# Fitting a nanobody to riboflavin synthase

A surface that mixes oily side chains with positively charged ones poses a chemical problem: a binder has to cover the first kind without stranding the second away from water. This site on riboflavin synthase from Candidatus Sysuiplasma superficiale was such a surface, with aromatic and aliphatic residues lying among lysines and arginines.

Target sequence: MFTGIVEGTATVRSVERRSGSIRLSVGFGKGRIASIGDSIALNGVCLTAVNCRPGMVSFDVVPETLRRTNLGELKKGDAVNFERSMKSSDLIGGHIVAGHIDGTGRIVSVGRDGGSVRMVISVPPEIGEMISDKGFVAVDGASLTPAEVSRSGFTIYLIPQTLERTVFKERRKGDLVNIEVDIFAKYVKKFVEGRLKGR

Starting nanobody (VHH): QVQLVESGGGLVQAGGSLRLSCAASGYTGSIVYVGWFRQAPGKEREGVAAMLPLFRANLYADSVKGRFTISRDKGKNTVYLQMDSLKPEDTATYYCAADFLIGGRIDADHWGQGTQVTVSS

Backbone model:
């Protein structure tokens, strides 16, 4: 579980193909970031550390994750948002984030709005119907308050601190972003529809 | 592995009460979501009541609000459905379903085998 309070950005060091999956190695700078078996969210995707060296962690990424997220587009030198998994006693600063991406959105507009950046994101209607301007959405693992919500998209406003700490300083029109809807909204939908996946 | 076992079903007259229990075993994690669902013969399965402990929130179907109460025994992995003022239309098989948080990951879509509730007029 995560909070959507992005700790910073990390850099892709290598992408190595392994029998239909990839081994993704990511640089975090100096020091120890994680132990083998720890969960780290990269652009909001929950991954397990399989190799750890000073300043670098490796993850195995399955083909399903590559197809459903923007991790499938990563190349050496690319930046990713990261967040380490919270402990059960942690206080929640953003919202509850599972690290299970619901799908991707596409940035259709980027502009300035005073001291902030205004970014419009298009999404498939099945995702858009679960987004509320009264709640949160995780975009590339960052907990944000959506505005101007419709079934086809929403707007986010990014303050300078958020831009500095995240990949959003580099995001442009046409870029894919990972979307996780509020986990509370997912469970309300499951309850109302009476459906559970795999049953 | 994980097992959900419902109990407390049976035959009761209209206006009566039953308490269903859902006992979880085979996991040491936390409950993210636990719900009661029901299915009458020839009908689609519907949500009855659910608990989201992390949000301190309970959900109820409109048809059961004020009559049914979901609760949890904090000392045990047991969830209850108190069903009061029962009506013949409450007759169904009642299923418990849960999602768990284990090691920072959601382990989803666990279902019990169901318990029969029959409300006679």
């Amino acid at each position: 579980m995560f909070t959507g309070i992005v700790e910073g950005t990390a850099t892709v060091r290598s992408v190595e193909r392994r029998s239909g999956s990839i081994r993704l190695s990511v640089g975090f700078g100096k020091g120890r970031i994680a132990s083998i078996g720890d969960s780290i969210a990269l652009n909001g995707v929950c991954l397990t550390a399989v190799n750890c060296r000073p300043g670098m962690v490796s993850f195995d990424v399955v083909p399903e994750t590559l197809r459903r997220t923007n991790l499938g587009e990563l190349k050496k030198g690319d930046a990713v948002n990261f967040e380490r998994s919270m402990k059960s006693s942690d206080l929640i600063g953003g919202h509850i984030v599972a690290g299970h991406i619901d799908g991707t959105g596409r940035i259709v507009s980027v502009g300035r709005d005073g001291g902030s950046v205004r970014m419009v994101i298009s999404v498939p209607p099945e995702i858009g119907e679960m987004i509320s301007d009264k709640g949160f959405v995780a975009v590339d693992g960052a907990s944000l308050t959506p505005a101007e919500v419709s079934r086809s998209g929403f707007t986010i406003y990014l303050i300078p601190q958020t831009l500095e700490r995240t990949v959003f300083k580099e995001r442009r029109k046409g870029d894919l972003v990972n979307i996780e809807v509020d986990i509370f909204a997912k469970y309300v939908k499951k309850f109302v529809e009476g459906r559970l996946k795999g049953r | 592995q994980v097992q959900l076992v419902e109990s407390g079903g049976g035959l009761v007259q209209a206006g009566g009460s039953l308490r269903l229990s859902c006992a979880a075993s085979g996991y040491t994690g936390s409950i993210v979501y636990v719900g009661w669902f029901r299915q009458a013969p020839g009908k689609e399965r519907e949500g009855v009541a659910a608990m989201l402990p992390l949000f301190r929130a309970n959900l109820y179907a409109d048809s059961v609000k004020g009559r049914f109460t979901i609760s949890r025994d904090k000392g045990k992995n047991t969830v209850y459905l108190q069903m009061d003022s029962l009506k013949p239309e409450d007759t169904a098989t009642y299923y418990c379903a849960a999602d768990f948080l284990i090691g920072g990951r959601i382990d989803a879509d666990h279902w019990g085998q169901g318990t029969q509730v029959t409300v006679s007029s």

Every structure and binding outcome here was computed rather than measured. Residues are numbered sequentially along each chain, not by an antibody scheme. Each trial made one substitution in the parent, the best design up to that point.

## The helix bearing Y187, K190 and F191

Trial 1 made L59Y in the binder's CDR2, and the variant was inferior to the parent by the score. The leucine had rested against V188 and F191 on a target helix, whereas the tyrosine variant could not be placed with confidence. A larger, rigid ring with a polar tip may have fitted this nonpolar patch poorly.

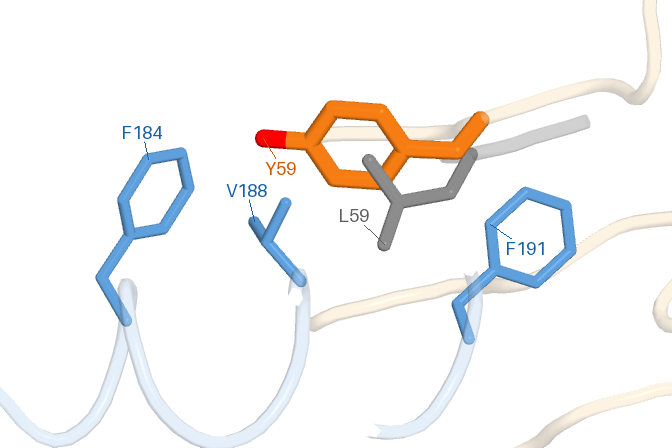
L59Y near target F184, V188 and F191, with the old side chain in gray, the new one in orange and target residues in blue. The close-ups each come from a single predicted structure, whose polar contacts are dashed; the text follows the consensus of the predictions, so the two can differ.

In trial 2, the CDR3 substitution D99F also proved inferior. The aspartate had lain against target Y187, hydrogen-bonded to it and formed a salt bridge with target K190. Phenylalanine can make neither polar interaction, which probably mattered, although no reliable pose emerged to show it.

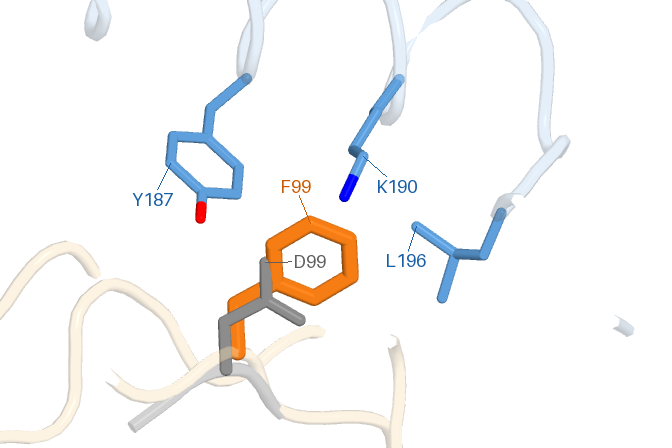
D99F overlaid on the parent's pose, with target Y187, K190 and L196.

Trial 3 reversed the charge with D99K and again scored below the parent. The model was too uncertain to give contacts, but a lysine here would presumably repel target K190 where the aspartate had attracted it.

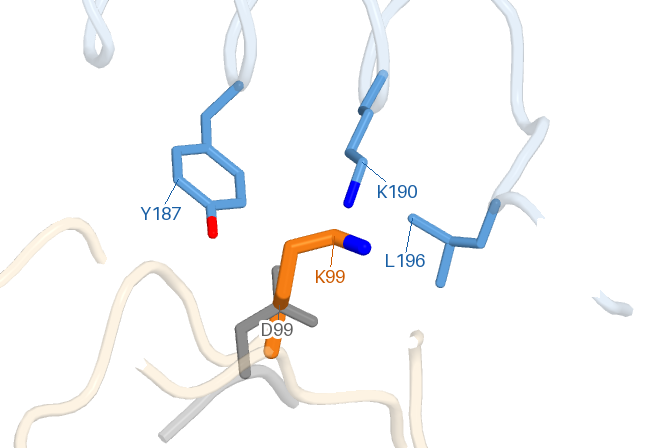
D99K overlaid on the parent's pose, with target Y187, K190 and L196.

## Contacts of CDR3 and CDR1

R105Y, in trial 4, left the score essentially unchanged. This CDR3 position traded the arginine's hydrogen bond to target T48 for tyrosine packing against target H100. Either the two contacts were of similar worth or neither contributed much, and the parent kept its arginine.

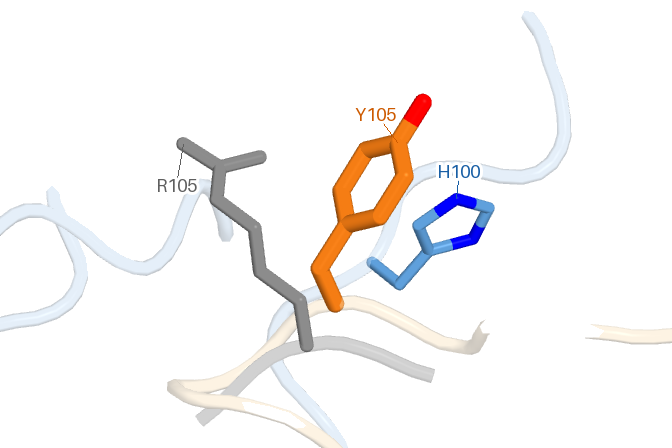
R105Y near target H100, with the parent overlaid on the new pose.

Trial 5 enlarged a CDR1 ring through Y33W, and the result was on a par with the parent. Tyrosine had touched target Y187, while tryptophan reached both Y187 and K190. The wider contact brought no clear predicted benefit and was not retained.

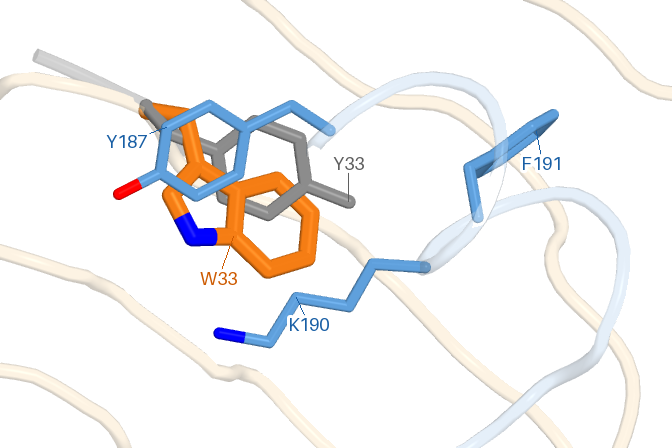
Y33W beside target Y187, K190 and F191.

The score was likewise indifferent to L101F in trial 6. Leucine and phenylalanine at this CDR3 position both leaned on target M1, so one nonpolar contact seems simply to have replaced another. The leucine stayed.

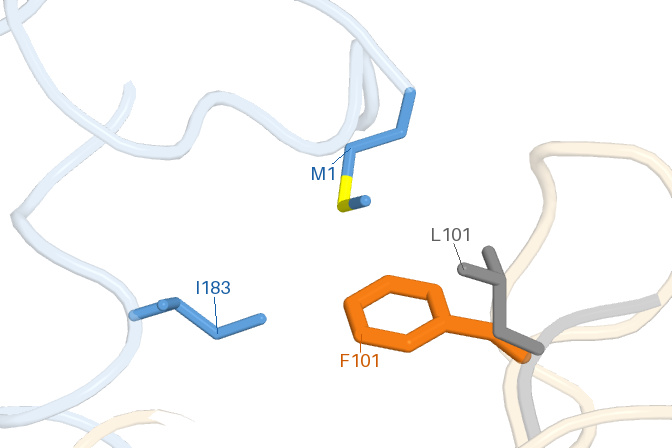
L101F with target M1 and I183.

Trial 7 tested D99Y, which was inferior by the score. Tyrosine has a hydroxyl for hydrogen bonding, but it is much bulkier than aspartate and lacks the charge that had paired with target K190. No trustworthy pose was obtained, so these remained possible causes only.

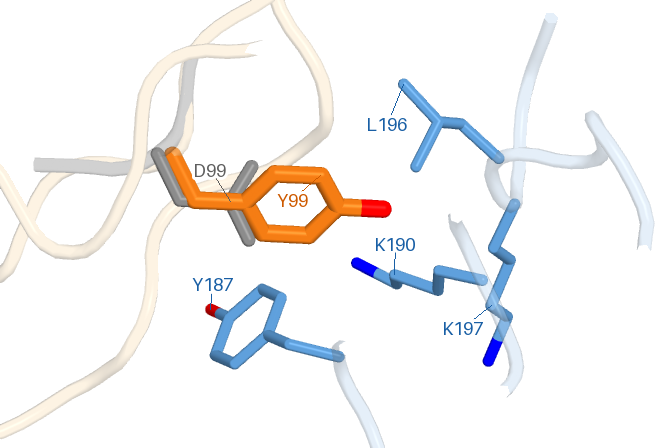
D99Y overlaid on the parent's pose, with target Y187, K190, L196 and K197.

With R105V, trial 8 produced a design superior by the score, and it became the parent. The arginine's hydrogen bond to target T48 disappeared, and the valine settled against target T65 and R68 as the pose shifted. Binder L54 moved from target I96 to M1, binder L101 left M1, and binder D109 stopped packing against target K197.

Removing a positive charge from the vicinity of R68 may have helped, but tyrosine had removed it too, without a gain. The compact shape of valine more plausibly allowed the new seating. With so many contacts rearranged, no single one could be credited.

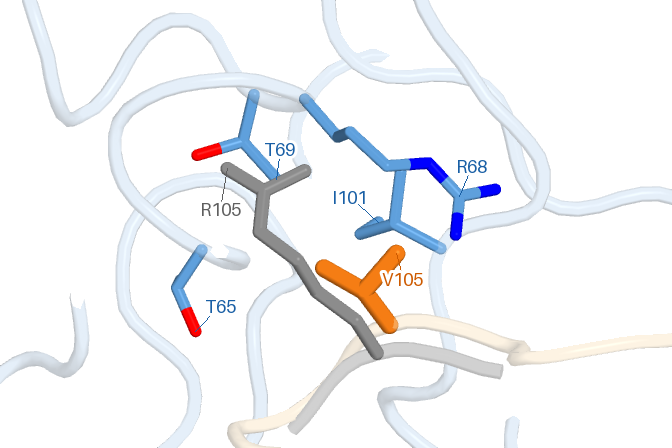
R105V with target T65, R68, T69 and I101, the parent overlaid on the new pose.

Trial 9 removed a side chain altogether with D99G and was far inferior to the new parent. The variant had no dependable pose. Glycine could supply none of the aspartate's side-chain contacts with target Y187 and K190, and it may also have loosened the loop. Excess bulk was therefore unlikely to be the whole explanation at this position.

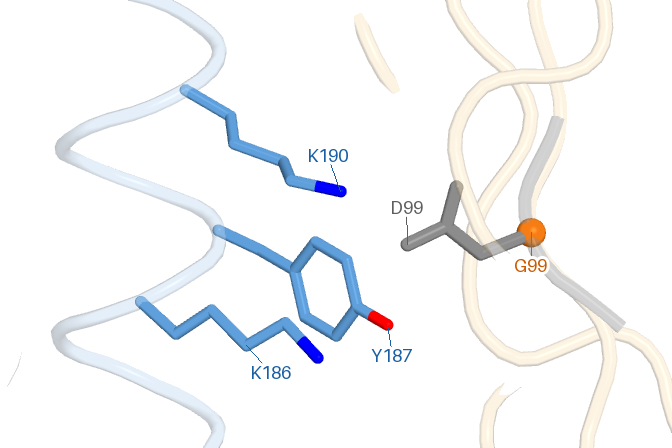
D99G overlaid on the parent's pose, with target K186, Y187 and K190.

## The target segment around H100

Trial 10 shortened a CDR3 side chain by one carbon with I106V; superior by the score, this variant took over as parent. Valine preserved what isoleucine had done: packing against target H100, a backbone hydrogen bond to target R68, and a main-chain hydrogen bond with target I101. Elsewhere, binder I102 gained contact with target E64, while binder V32 and L52 drew away from target Y187 and F184, respectively. The smaller residue may have seated the loop more comfortably, though the contacts did not clearly explain the gain.

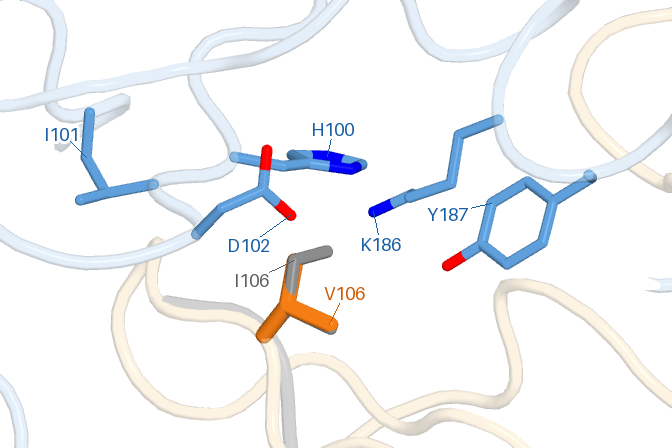
I106V among target H100, I101, D102, K186 and Y187.

V106F, tested in trial 11, was inferior by a wide margin. The phenylalanine lay against target I183, and all of the valine's contacts with R68, H100 and I101 were gone. Binder G103 and G104 also lost their backbone hydrogen bonds to target T65 and I101, and binder I102 left E64. Binder V32 and L52 recovered their earlier contacts, but that did not compensate. The ring was probably too large to let the loop lie close, showing how one side chain can disturb the backbone bonds of its neighbors.

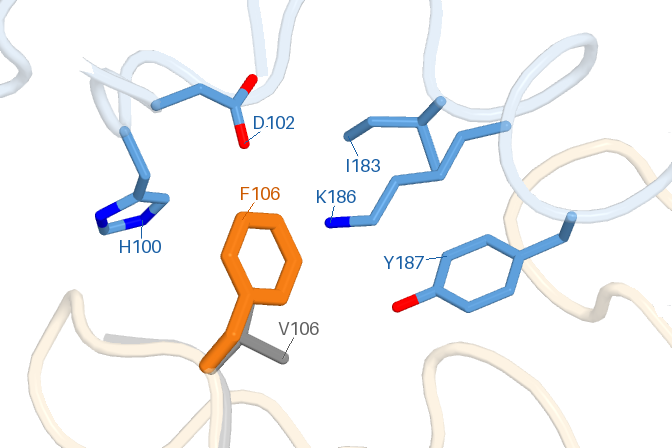
V106F with target H100, D102, I183, K186 and Y187, the parent overlaid on the new pose.

Trial 12 introduced a negative charge through L101E, and the score rated it superior, making it the next parent. In the shifted pose, the binder's leucine had been touching target H100. Glutamate did the same, while binder I102 lost its contact with target E64. An acid might suit this generally basic site, but no new salt bridge appeared, and the contacts left the improvement unexplained.

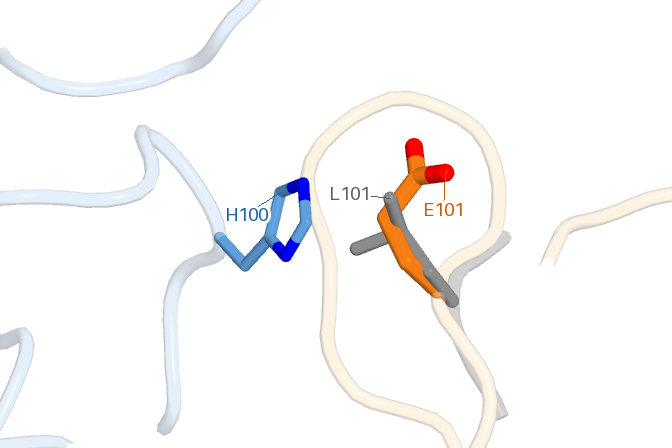
L101E beside target H100.

## CDR3 along the two helices

In trial 13, A108S scored about level with the parent. The CDR3 alanine had only grazed target K190, and serine similarly brushed target K186, with no hydrogen bond from its hydroxyl. Binder V32 regained target Y187, and binder R45 moved away from the like charge of target R199. These adjustments brought no net predicted gain, so alanine remained.

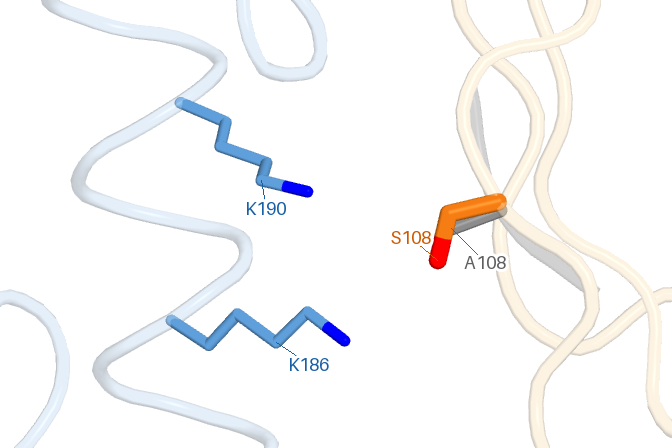
A108S near target K186 and K190.

Trial 14 repeated D99Y on the current parent, where it was markedly inferior. This time a pose was available: tyrosine packed against target K186, Y187 and L196, and binder F37 also reached L196. However, the aspartate's hydrogen bond to Y187 and salt bridge with K190 were lost, as was the salt bridge from binder D109 to the same lysine. Added packing apparently could not make up for depriving K190 of both acidic partners.

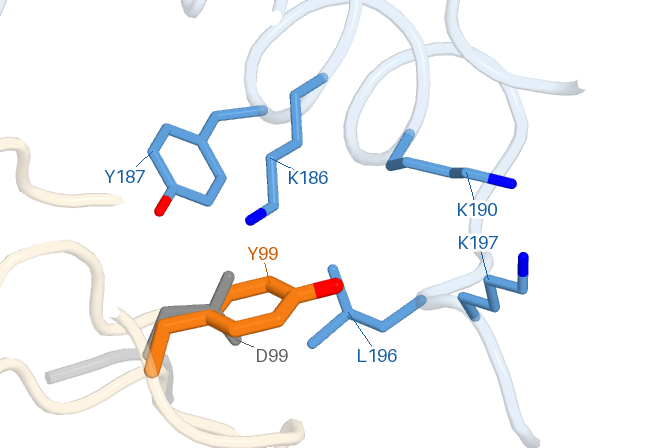
D99Y with target K186, Y187, K190, L196 and K197.

I102F made no appreciable difference to the score in trial 15. The CDR3 isoleucine had made only slight contact with target T65, whereas phenylalanine reached target V62. That contact seemed to add little, and the substitution was not kept.

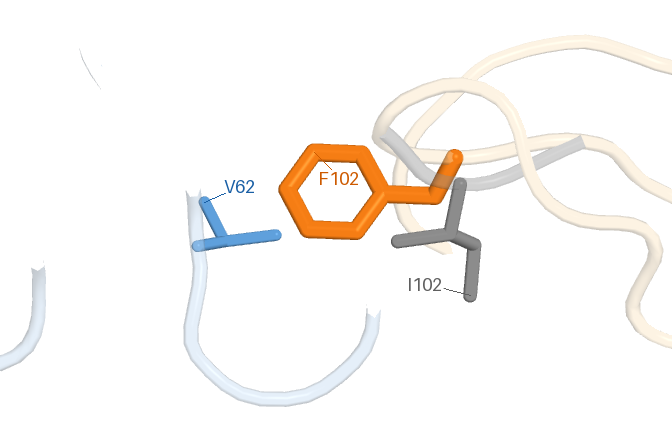
I102F beside target V62.

## The whole interface

The best design came from trial 12 and carried L101E, R105V and I106V. It was far superior to the starting nanobody by the score, and its interface was predicted with confidence.

Final nanobody: QVQLVESGGGLVQAGGSLRLSCAASGYTGSIVYVGWFRQAPGKEREGVAAMLPLFRANLYADSVKGRFTISRDKGKNTVYLQMDSLKPEDTATYYCAADFEIGGVVDADHWGQGTQVTVSS

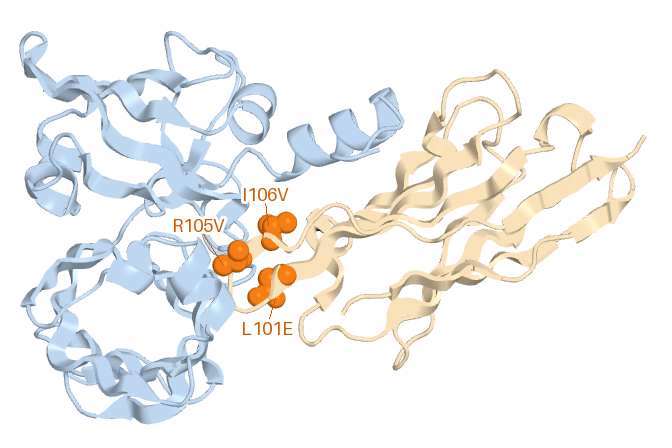
The final complex, with the target in pale blue, the binder in pale orange and side chains that differ from the start as orange spheres.

The predictions favored nonpolar and aromatic cover for the target's long interface helix: binder Y33 and L52 on Y187, F55 on I183 and F184, and F37, A50 and L59 on F191. At its center, they favored a short acid at binder position 99, bonding to target Y187 and sharing K190 with binder D109. Aromatic, basic and glycine replacements for D99 all fared worse, as did tyrosine in place of L59.

Further along CDR3, the predictions favored compact valines at binder positions 105 and 106, in a loop whose backbone bonded to target T65, R68 and I101. Glutamate was preferred to leucine at binder position 101, for uncertain reasons. Larger rings at binder positions 33, 101, 102 and 105 offered no predicted advantage, and the changes most clearly disfavored were added bulk at 106 and loss of the aspartate at 99.